The target is an anti-anti-sigma factor from bacteria, and the sequence used here may be only one domain of it. Proteins of this family help control bacterial transcription by binding the anti-sigma factors that hold sigma factors in check.

Target sequence: MGVPLIEHDRYLLVPIQSRLTDTELSELRAALLRWVREQHPRGVMIDVTLLDVLDAYAVRTLSDVGHWARLGGAPTVVVGIRSEVAQAMDRFGLAFEEVATAPNWAEGLRVLAESA

The site is mostly greasy, with polar edges. One part is a strand surface, with I6, E7, H8, L13 and P15, next to P4 in a loop. Beside it lies a helix that offers W105, A106 and L109, with N104 just ahead of it. A further patch is made by loop residues T49 and L50, with Q17, D47 and R82 close by.

The binder is a nanobody, a single antibody domain that binds mainly through three loops, CDR1 to CDR3. Its residues are numbered straight along the chain, not by an antibody scheme.

Starting binder sequence: QVQLVESGGGLVQPGGSLRLSCVASGFTFSDSIMNWFRQAPGKEREFVAGVIIIFGYTYYADSVKGRFTVSRDDAKNTVYLQMNSLKPEDTGVYYCKRHDYDTPDTLWGQGTQVTVSS

Predicted complex (target, then binder):
Amino acid sequence: MGVPLIEHDRYLLVPIQSRLTDTELSELRAALLRWVREQHPRGVMIDVTLLDVLDAYAVRTLSDVGHWARLGGAPTVVVGIRSEVAQAMDRFGLAFEEVATAPNWAEGLRVLAESA
Amino acid sequence: QVQLVESGGGLVQPGGSLRLSCVASGFTFSDSIMNWFRQAPGKEREFVAGVIIIFGYTYYADSVKGRFTVSRDDAKNTVYLQMNSLKPEDTGVYYCKRHDYDTPDTLWGQGTQVTVSS
């Protein structure tokens, strides 16, 4: 799995560069929740700007990360949902339910700082 | 005018090296998250390496770790990809892609061909 996990100022930054298979999403979830348990980050920011599609499994998996990371003390935000992706999500009835969203990195980091 | 221009591609023998450049204009370079992708004939584009300019972090696909290095020259608004120990499987068109720290806009360059062959 090639998704980088970057620690910046005690935040965990997760820039996703390409569409992940369901198996890769499961592995990412496990890696992120392990990091939260072991490193206790101030928050988690997942960047999906480079993704053209977010399907049901991706939305559910990232929402699940947000749920369990928050219970582990790490607020989580998903950033970079472009307008065309948001419109497609809307048409298919998909929404992030247990995780915050923000338009970009700057706003995402602001959301995390305010949640801490 | 917002633009990314790749250069430095060419034909090289296995084990050789190339340095690619991605010159950026028309946006604030320091706000950029820059990524290199490549595309072999008949395949989808795949991630190669990236850099978060404002924070200075670089990251790499497993297939290129230890062989490729991303660097930058902020004065020239340029990101480089140093490719060493090249293999035939590195053959493809290399693209740089940018998205911004403050907006969700993305931008692709036009690409530069790299061919690794005897």
């Amino acid at each position: 799995m090639g998704v980088p996990l970057i620690e910046h100022d005690r935040y965990l930054l997760v820039p996703i560069q390409s569409r992940l298979t369901d198996t890769e999403l499961s592995e990412l979830r496990a890696a992120l929740l392990r990091w939260v348990r072991e490193q206790h980050p101030r928050g988690v920011m997942i960047d999906v700007t480079l993704l053209d599609v977010l399907d049901a499994y991706a939305v559910r998996t990232l929402s699940d990360v947000g749920h369990w990371a928050r219970l582990g003390g790490a607020p989580t935000v998903v950033v970079g949902i472009r307008s065309e992706v948001a419109q497609a999500m809307d048409r298919f009835g998909l929404a992030f339910e247990e995780v915050a969203t923000a338009p970009n990195w700057a706003e995402g980091l602001r959301v995390l700082a305010e949640s801490a | 005018q917002v633009q990314l221009v790749e250069s430095g591609g060419g034909l090289v023998q296995p084990g050789g090296s190339l340095r690619l450049s991605c010159v950026a204009s028309g946006f604030t370079f320091s706000d950029s998250i820059m990524n290199w992708f490549r595309q072999a004939p008949g395949k989808e584009r795949e991630f190669v390496a990236g850099v978060i300019i404002i924070f200075g972090y670089t990251y790499y696909a497993d297939s290129v770790k230890g062989r490729f290095t991303v660097s930058r020259d902020d004065a020239k608004n340029t990101v480089y990809l140093q490719m060493n120990s090249l293999k035939p499987e590195d053959t493809g068109v290399y693209y740089c892609k940018r998205h911004d720290y403050d907006t969700p806009d993305t931008l692709w360059g036009q690409g530069t061909q790299v061919t690794v062959s005897s």

In the starting model, CDR2 covers the strands and part of the helix. F55 packs against H8, L13, W105 and L109 of the target. Y57 sits on I6 and H8, and its side chain hydrogen-bonds to H8 and to the backbone of E7. Y59 covers P4, I6 and P15. I33 in CDR1 and I52 in CDR2 both rest on W105. In CDR3, Y101 packs on the helix and pairs backbone to backbone with W105 and A106, while K97 and H99 lie over the L50 patch. Framework residues F37 and F47 add contacts to L50 and Q17.

No measured affinities support anything below: structures and outcomes alike are computed.

Each step edits the running best, which at first is the starting design.

Step 1: T106→N

The edit swaps T106, late in CDR3, for asparagine, and it is strongly disfavored by the calculation. The running best stays as it is. T106 makes only light contact with the target's T49, L50 and R82. With N106 the model no longer settles on a dependable docking, so there are no new contacts to compare. One possible reason is that asparagine's polar amide suits the greasy side of L50 less well, but such a small contact hardly explains so large a drop.

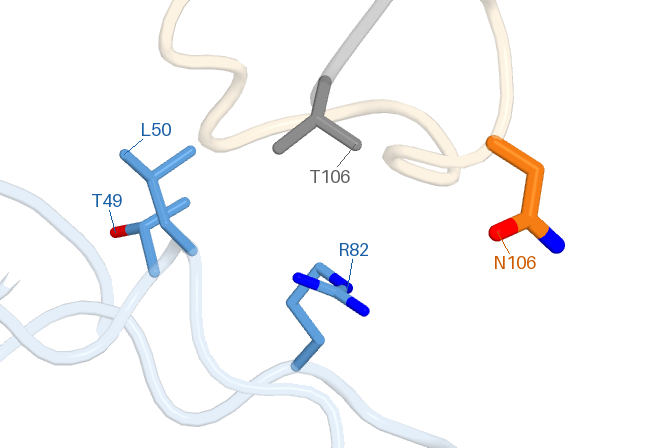
Close-up of T106→N laid onto the earlier design's pose, near target residues T49, L50 and R82, with the old side chain gray, the new one orange and the target blue. Only one of the repeated predictions is pictured each time, with dashes for its possible hydrogen bonds; the description keeps to bonds found in a majority of the models.

Step 2: I33→V + H99→I

One edit trims I33 in CDR1, and the other replaces H99 in CDR3 with isoleucine. Together they are strongly disfavored by the calculation, and neither is kept. I33 packs against W105 of the target. H99 packs on T49 and L50 and also hydrogen-bonds to D47, which isoleucine's hydrocarbon side chain cannot do. That loss may matter, but the pair gives no reliable docked model, and this step cannot divide the blame.

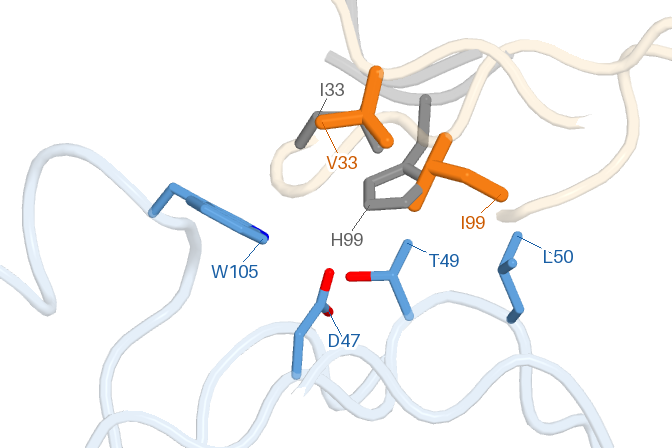
Close-up of I33→V and H99→I laid onto the earlier design's pose, with target residues D47, T49, L50 and W105.

Step 3: T103→D + P104→F

Two neighbors in CDR3 change here, one to an acid and one to a large aromatic. The calculation strongly disfavors the pair, so the running best is unchanged. Both original residues sit at the margin: T103 grazes the target's N104, and the binder's own P104 lightly touches T49, R82 and P103. The edited loop has no trustworthy placement. Adding both a charge and much more bulk may be hard for this edge to absorb, though which edit does the harm is unknown.

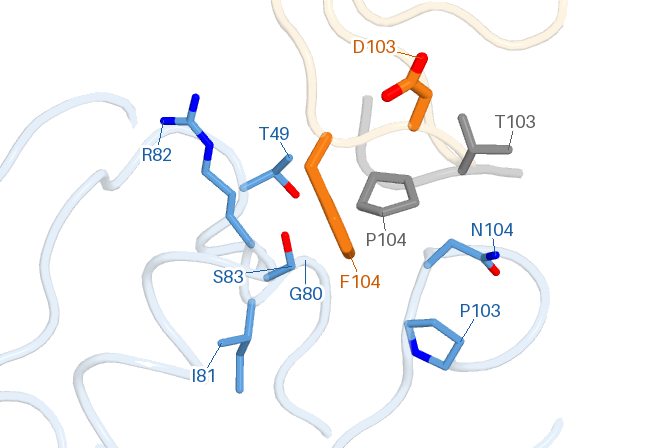
Close-up of T103→D and P104→F, with target residues T49, G80, I81, R82, S83, P103 and N104.

Step 4: F55→Y + Y57→F

In CDR2, a hydroxyl is added at position 55 and another is removed at position 57. The result is strongly disfavored by the calculation, and both edits are dropped. F55 fills a greasy spot between H8, L13, W105 and L109 of the target. Y57 combines packing on I6 and H8 with hydrogen bonds to H8 and to the backbone of E7. Phenylalanine at 57 cannot make those hydrogen bonds through its side chain, a likely cost. Still, the model loses its docking altogether, so the two effects stay tangled.

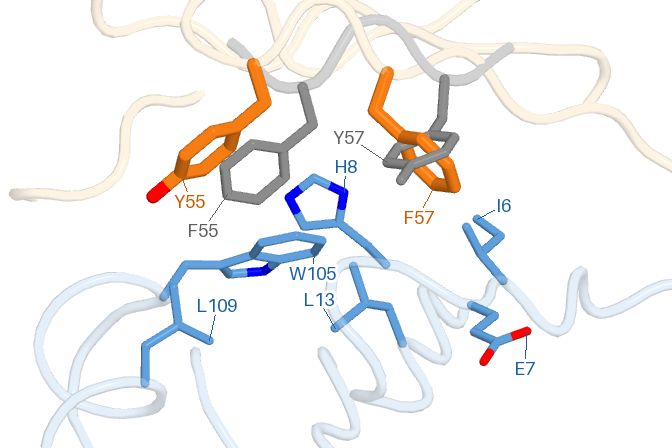
Close-up of F55→Y and Y57→F, with target residues I6, E7, H8, L13, W105 and L109.

Step 5: I33→M + Y57→F

Methionine replaces I33 in CDR1, while Y57 in CDR2 again becomes phenylalanine. Strongly disfavored by the calculation, the pair is not carried forward. I33's contact is with W105, and Y57's are with I6, E7 and H8. Methionine is also greasy, so polarity gives no obvious objection to it. The missing hydroxyl at 57 is the easier suspect, but no dependable pose remains to test that idea.

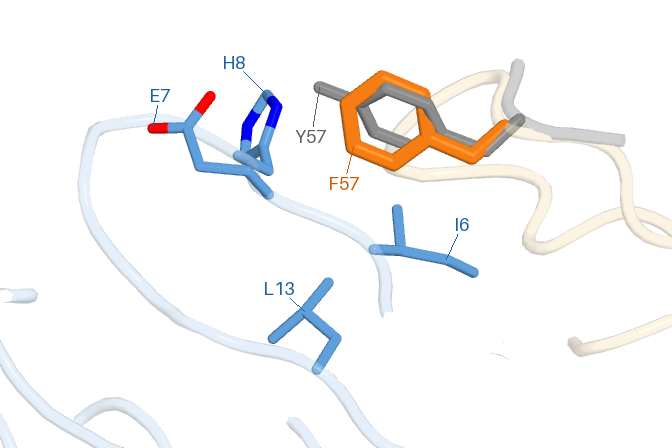
Close-up of the Y57→F edit, with target residues I6, E7, H8 and L13.

Step 6: I33→V + Y57→F

This time I33 becomes valine, alongside the same loss of the hydroxyl at Y57. The calculation strongly disfavors this pair too, and the running best holds. Valine keeps the greasy character that faces W105 but is smaller than isoleucine. Phenylalanine keeps the ring over I6 and H8 but has no group for the hydrogen bonds to H8 and E7. Either change could weaken the fit, and the docking is again too uncertain to say which one does.

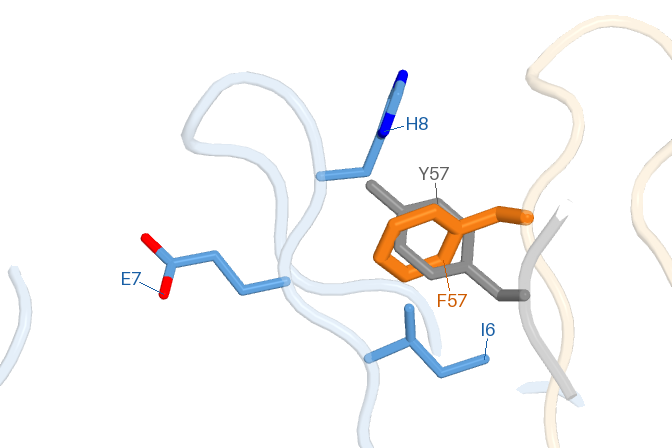
Close-up of the Y57→F edit, with target residues I6, E7 and H8.

Step 7: I33→V

Now the CDR1 edit is made alone, shortening I33 by one carbon. Even by itself it is strongly disfavored by the calculation, and isoleucine stays. In the running best, I33 packs on W105 of the target. Valine has the same chemistry but less reach, so a poorer fill against that large ring is a plausible cause. The size of the drop is surprising for so small a trim, and without a reliable pose the contacts cannot account for it.

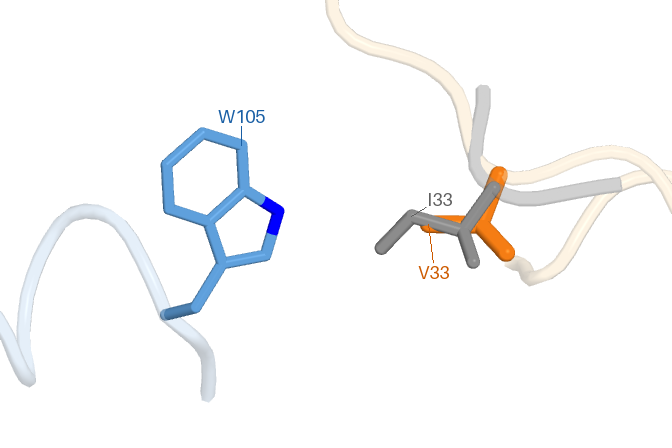
Close-up of I33→V, with target residue W105.

Step 8: Y59→S + T103→Y

The first edit cuts a CDR2 tyrosine down to serine, and the second puts a tyrosine into CDR3. As a pair they are strongly disfavored by the calculation, so neither is kept. Y59 lies over P4, I6 and P15 of the target, a greasy patch that suits a broad aromatic ring. Serine is small and polar and cannot cover the same area. T103 has only a slight contact with N104. The loss at 59 looks the more costly, but that is a guess, since T103→Y came with it and no firm docking remains.

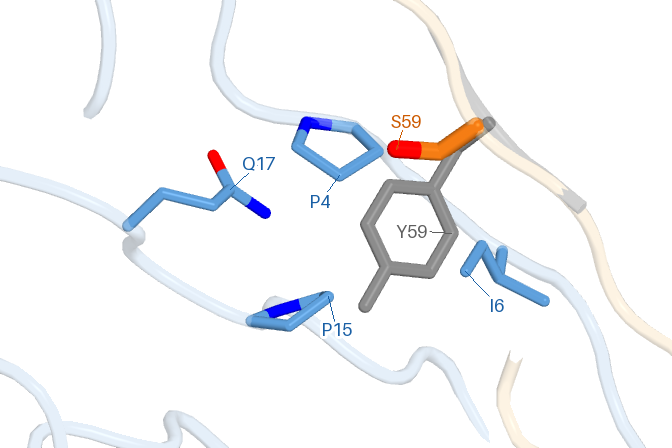
Close-up of Y59→S laid onto the earlier design's pose, with target residues P4, I6, P15 and Q17.

Step 9: F55→Y + D102→G

Here F55 in CDR2 gains a hydroxyl, and D102 in CDR3 loses its side chain. The calculation strongly disfavors the combination, and the running best remains the starting design. F55 packs on H8, L13, W105 and L109. D102 meets the target's N104 through a hydrogen bond from its own backbone, not from its acidic side chain. Glycine also has a backbone, but it makes a loop more flexible, which might loosen that contact. The docking is lost here, and the two edits cannot be separated.

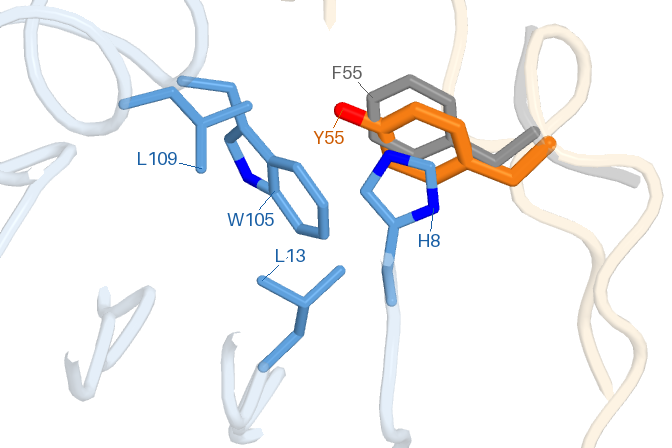
Close-up of F55→Y laid onto the earlier design's pose, with target residues H8, L13, W105 and L109.

Step 10: K97→V

At the start of CDR3, a long, positively charged lysine becomes a short, greasy valine. This edit is favored by the calculation, and V97 joins the running best. Both side chains pack on L50 of the target, so the list of contacts does not change. The likely gain is in character: an uncharged hydrocarbon side chain is a better match for leucine than one that carries a charge.

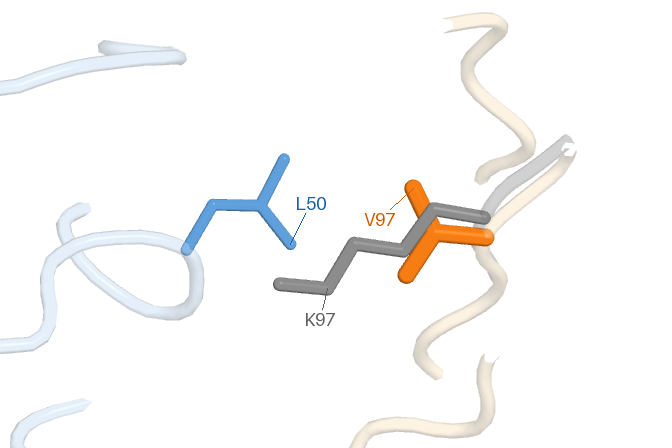
Close-up of K97→V, with target residue L50.

Step 11: H99→T + D102→T

Two CDR3 positions become threonine, on top of V97. The pair is favored by the calculation, and both edits are carried forward. T99 still packs on T49 and L50 but gives up the hydrogen bond that H99 makes to D47. At 102, the backbone hydrogen bond to N104 survives the change of side chain. The contacts therefore show a loss and no gain, and they do not explain the improvement. Nor can the credit be assigned to one edit.

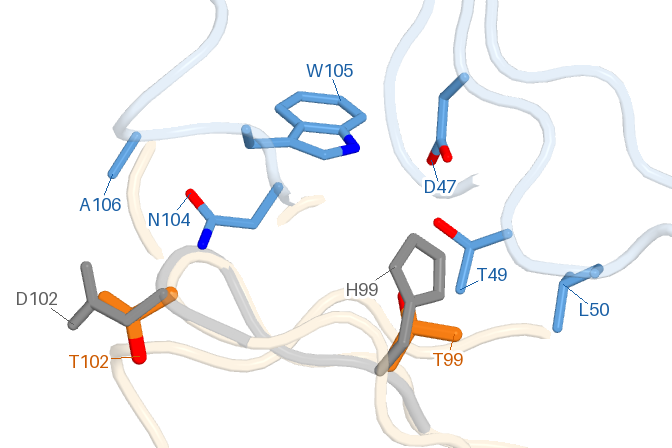
Close-up of H99→T and D102→T, with target residues D47, T49, L50, N104, W105 and A106.

Step 12: F55→Y

The CDR2 edit seen twice in pairs is now made alone, on the running best with V97, T99 and T102. It is disfavored by the calculation, plainly but not drastically, and F55 stays. Y55 still packs on H8 and L13 but loses F55's contacts with W105 and L109. The added hydroxyl is polar and gains no hydrogen bond to the target in the model, which probably makes it a poor guest among these greasy neighbors.

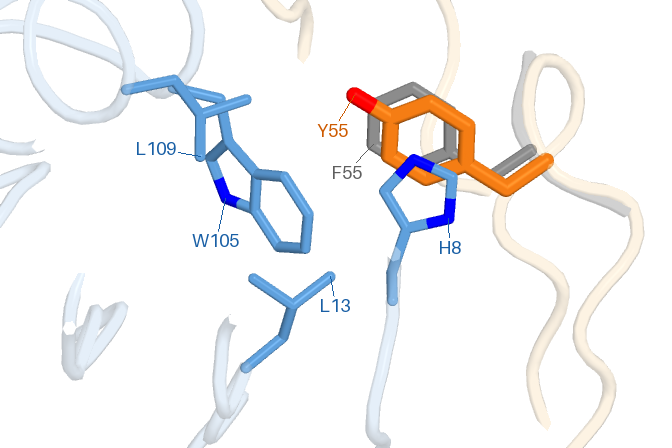
Close-up of F55→Y, with target residues H8, L13, W105 and L109.

Step 13: Y101→E

An aromatic residue at the heart of CDR3 is replaced by an acid. Strongly disfavored by the calculation, the edit is discarded. Y101 packs on W105, A106 and L109 of the target helix, and its backbone pairs with that of W105 and A106. Glutamate has no ring and brings a negative charge to a largely greasy surface, which probably costs much of that packing. The model offers no dependable pose to show what becomes of the backbone pairing.

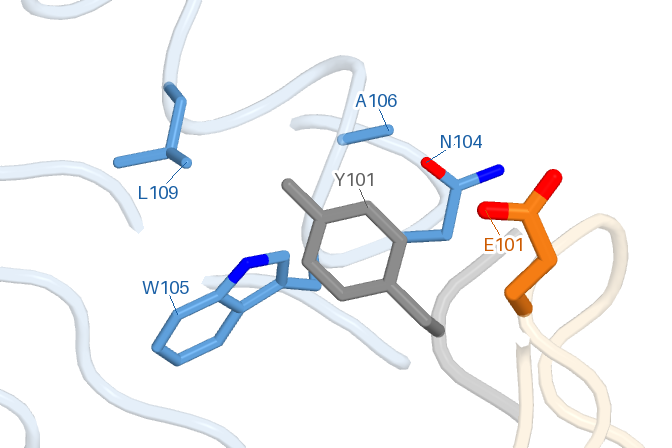
Close-up of Y101→E, with target residues N104, W105, A106 and L109.

Step 14: Y57→F

This step removes the CDR2 hydroxyl with no other edit alongside. The calculation strongly disfavors it, and Y57 is kept. This time the docking holds well enough to compare. F57 still packs on I6 and H8, but the hydrogen bonds to H8 and to the backbone of E7 are gone. Nearby, F55 also loses its contact with L109. Since the ring contacts remain, the missing hydrogen bonds are the likeliest reason for the drop.

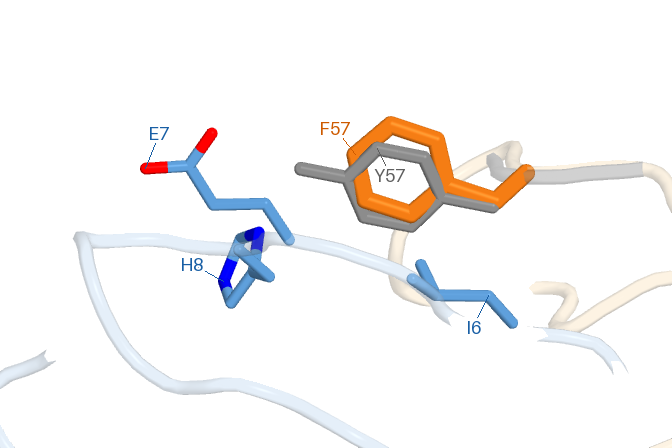
Close-up of Y57→F, with target residues I6, E7 and H8.

Step 15: F55→M

Position 55 is tested again, now with a flexible, greasy side chain that has no ring. The edit is strongly disfavored by the calculation, so phenylalanine remains. M55 keeps H8 and L13 but, like Y55 before it, loses W105 and L109. The neighboring Y57 also loses its hydrogen bond to H8. Methionine is greasy enough for the spot, so what it probably lacks is the flat aromatic face.

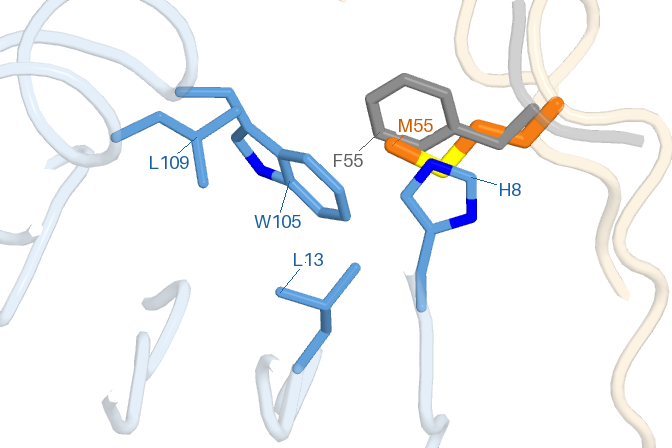
Close-up of F55→M, with target residues H8, L13, W105 and L109.

Step 16: T102→N + T106→I

Both edits fall in CDR3: one polar residue replaces another at 102, and a greasy one replaces threonine at 106. Together they are favored by the calculation and enter the running best. N102 keeps the backbone hydrogen bond to N104. At 106, threonine packs on L50 alone, whereas I106 reaches T49, L50 and R82. The larger hydrocarbon side chain is a reasonable source of the gain, but N102 arrives with it and may contribute.

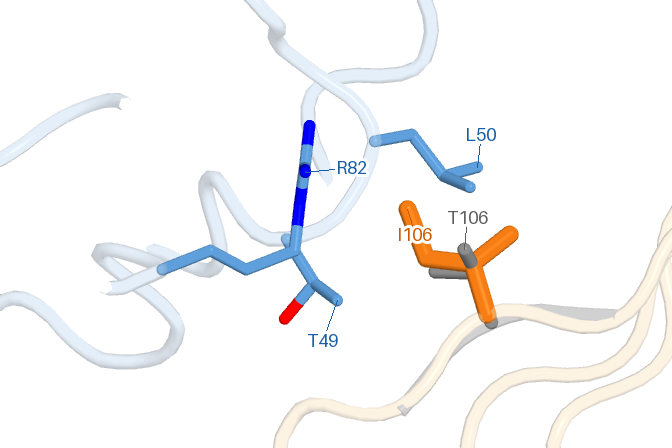
Close-up of T106→I, with target residues T49, L50 and R82.

Step 17: T99→V + I106→L

Two CDR3 residues over the same patch change, one from threonine to valine and the other from isoleucine to leucine. The pair is neither favored nor disfavored by the calculation, and the running best keeps T99 and I106. The contacts agree with that: V99 still packs on T49 and L50, and L106 still reaches T49, L50 and R82. Similar sizes and largely greasy surfaces probably make these choices interchangeable here, unless two small effects cancel.

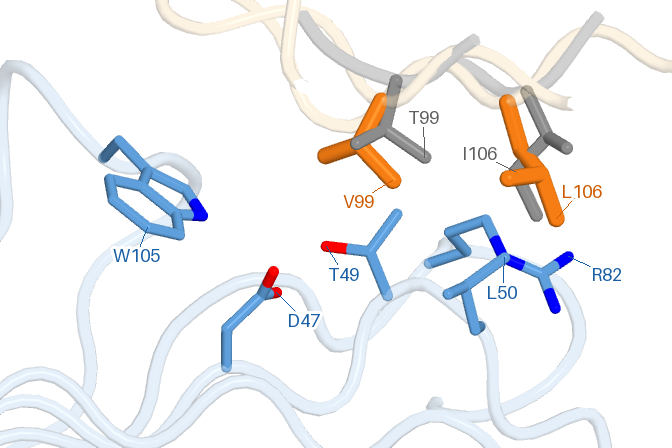
Close-up of T99→V and I106→L, with target residues D47, T49, L50, R82 and W105.

The overall best is therefore the design from step 16, which carries K97→V, H99→T, D102→N and T106→I. Compared with the start, it is strongly favored by the calculation, and its modelled interface is a confident one.

Final binder sequence: QVQLVESGGGLVQPGGSLRLSCVASGFTFSDSIMNWFRQAPGKEREFVAGVIIIFGYTYYADSVKGRFTVSRDDAKNTVYLQMNSLKPEDTGVYYCVRTDYNTPDILWGQGTQVTVSS

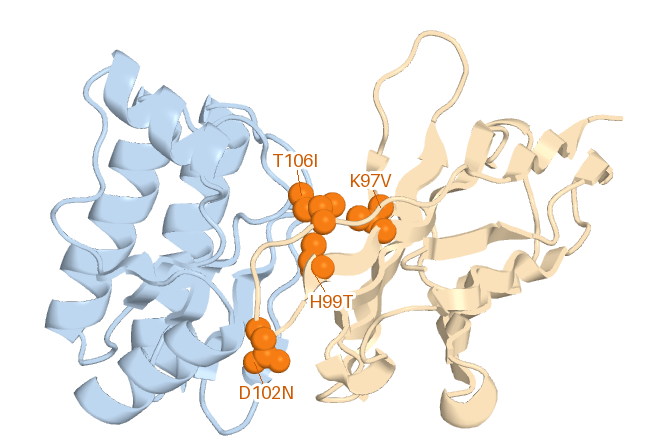
The whole final complex, with the target pale blue, the binder pale orange and the side chains that differ from the start shown as orange spheres.

What this target wants from a binder

The predictions favor a CDR2 that stays aromatic over the strands and helix. Position 55 wants phenylalanine: tyrosine and methionine, each tested alone, both lose W105 and L109. Position 57 wants tyrosine, because it needs the ring for I6 and H8 as well as the hydroxyl for H8 and the backbone of E7. Y59 probably belongs over P4 and I6, though its only replacement, serine, was tested beside another edit.

Against W105, the predictions favor isoleucine at 33. Valine fails there even alone, while methionine was tried only together with Y57→F. On the helix, Y101 should stay aromatic and uncharged, as far as one test with glutamate can show.

Over T49 and L50, the predictions favor compact, mostly greasy side chains. Valine beats lysine at 97. At 106, isoleucine arrives in a favored pair and leucine in a neutral one, while asparagine is disfavored in the starting design. Threonine or valine seems acceptable at 99, and the hydrogen bond from H99 to D47 looks dispensable, though neither edit there was isolated in a design that kept its pose.

At 102, what persists is the backbone hydrogen bond to N104. Threonine and asparagine both keep it, so the side chain looks negotiable, but glycine remains doubtful because it was tested only beside F55→Y. The things to avoid are charge against the greasy surfaces, the loss of Y57's hydroxyl, and the trimming of side chains that cover W105.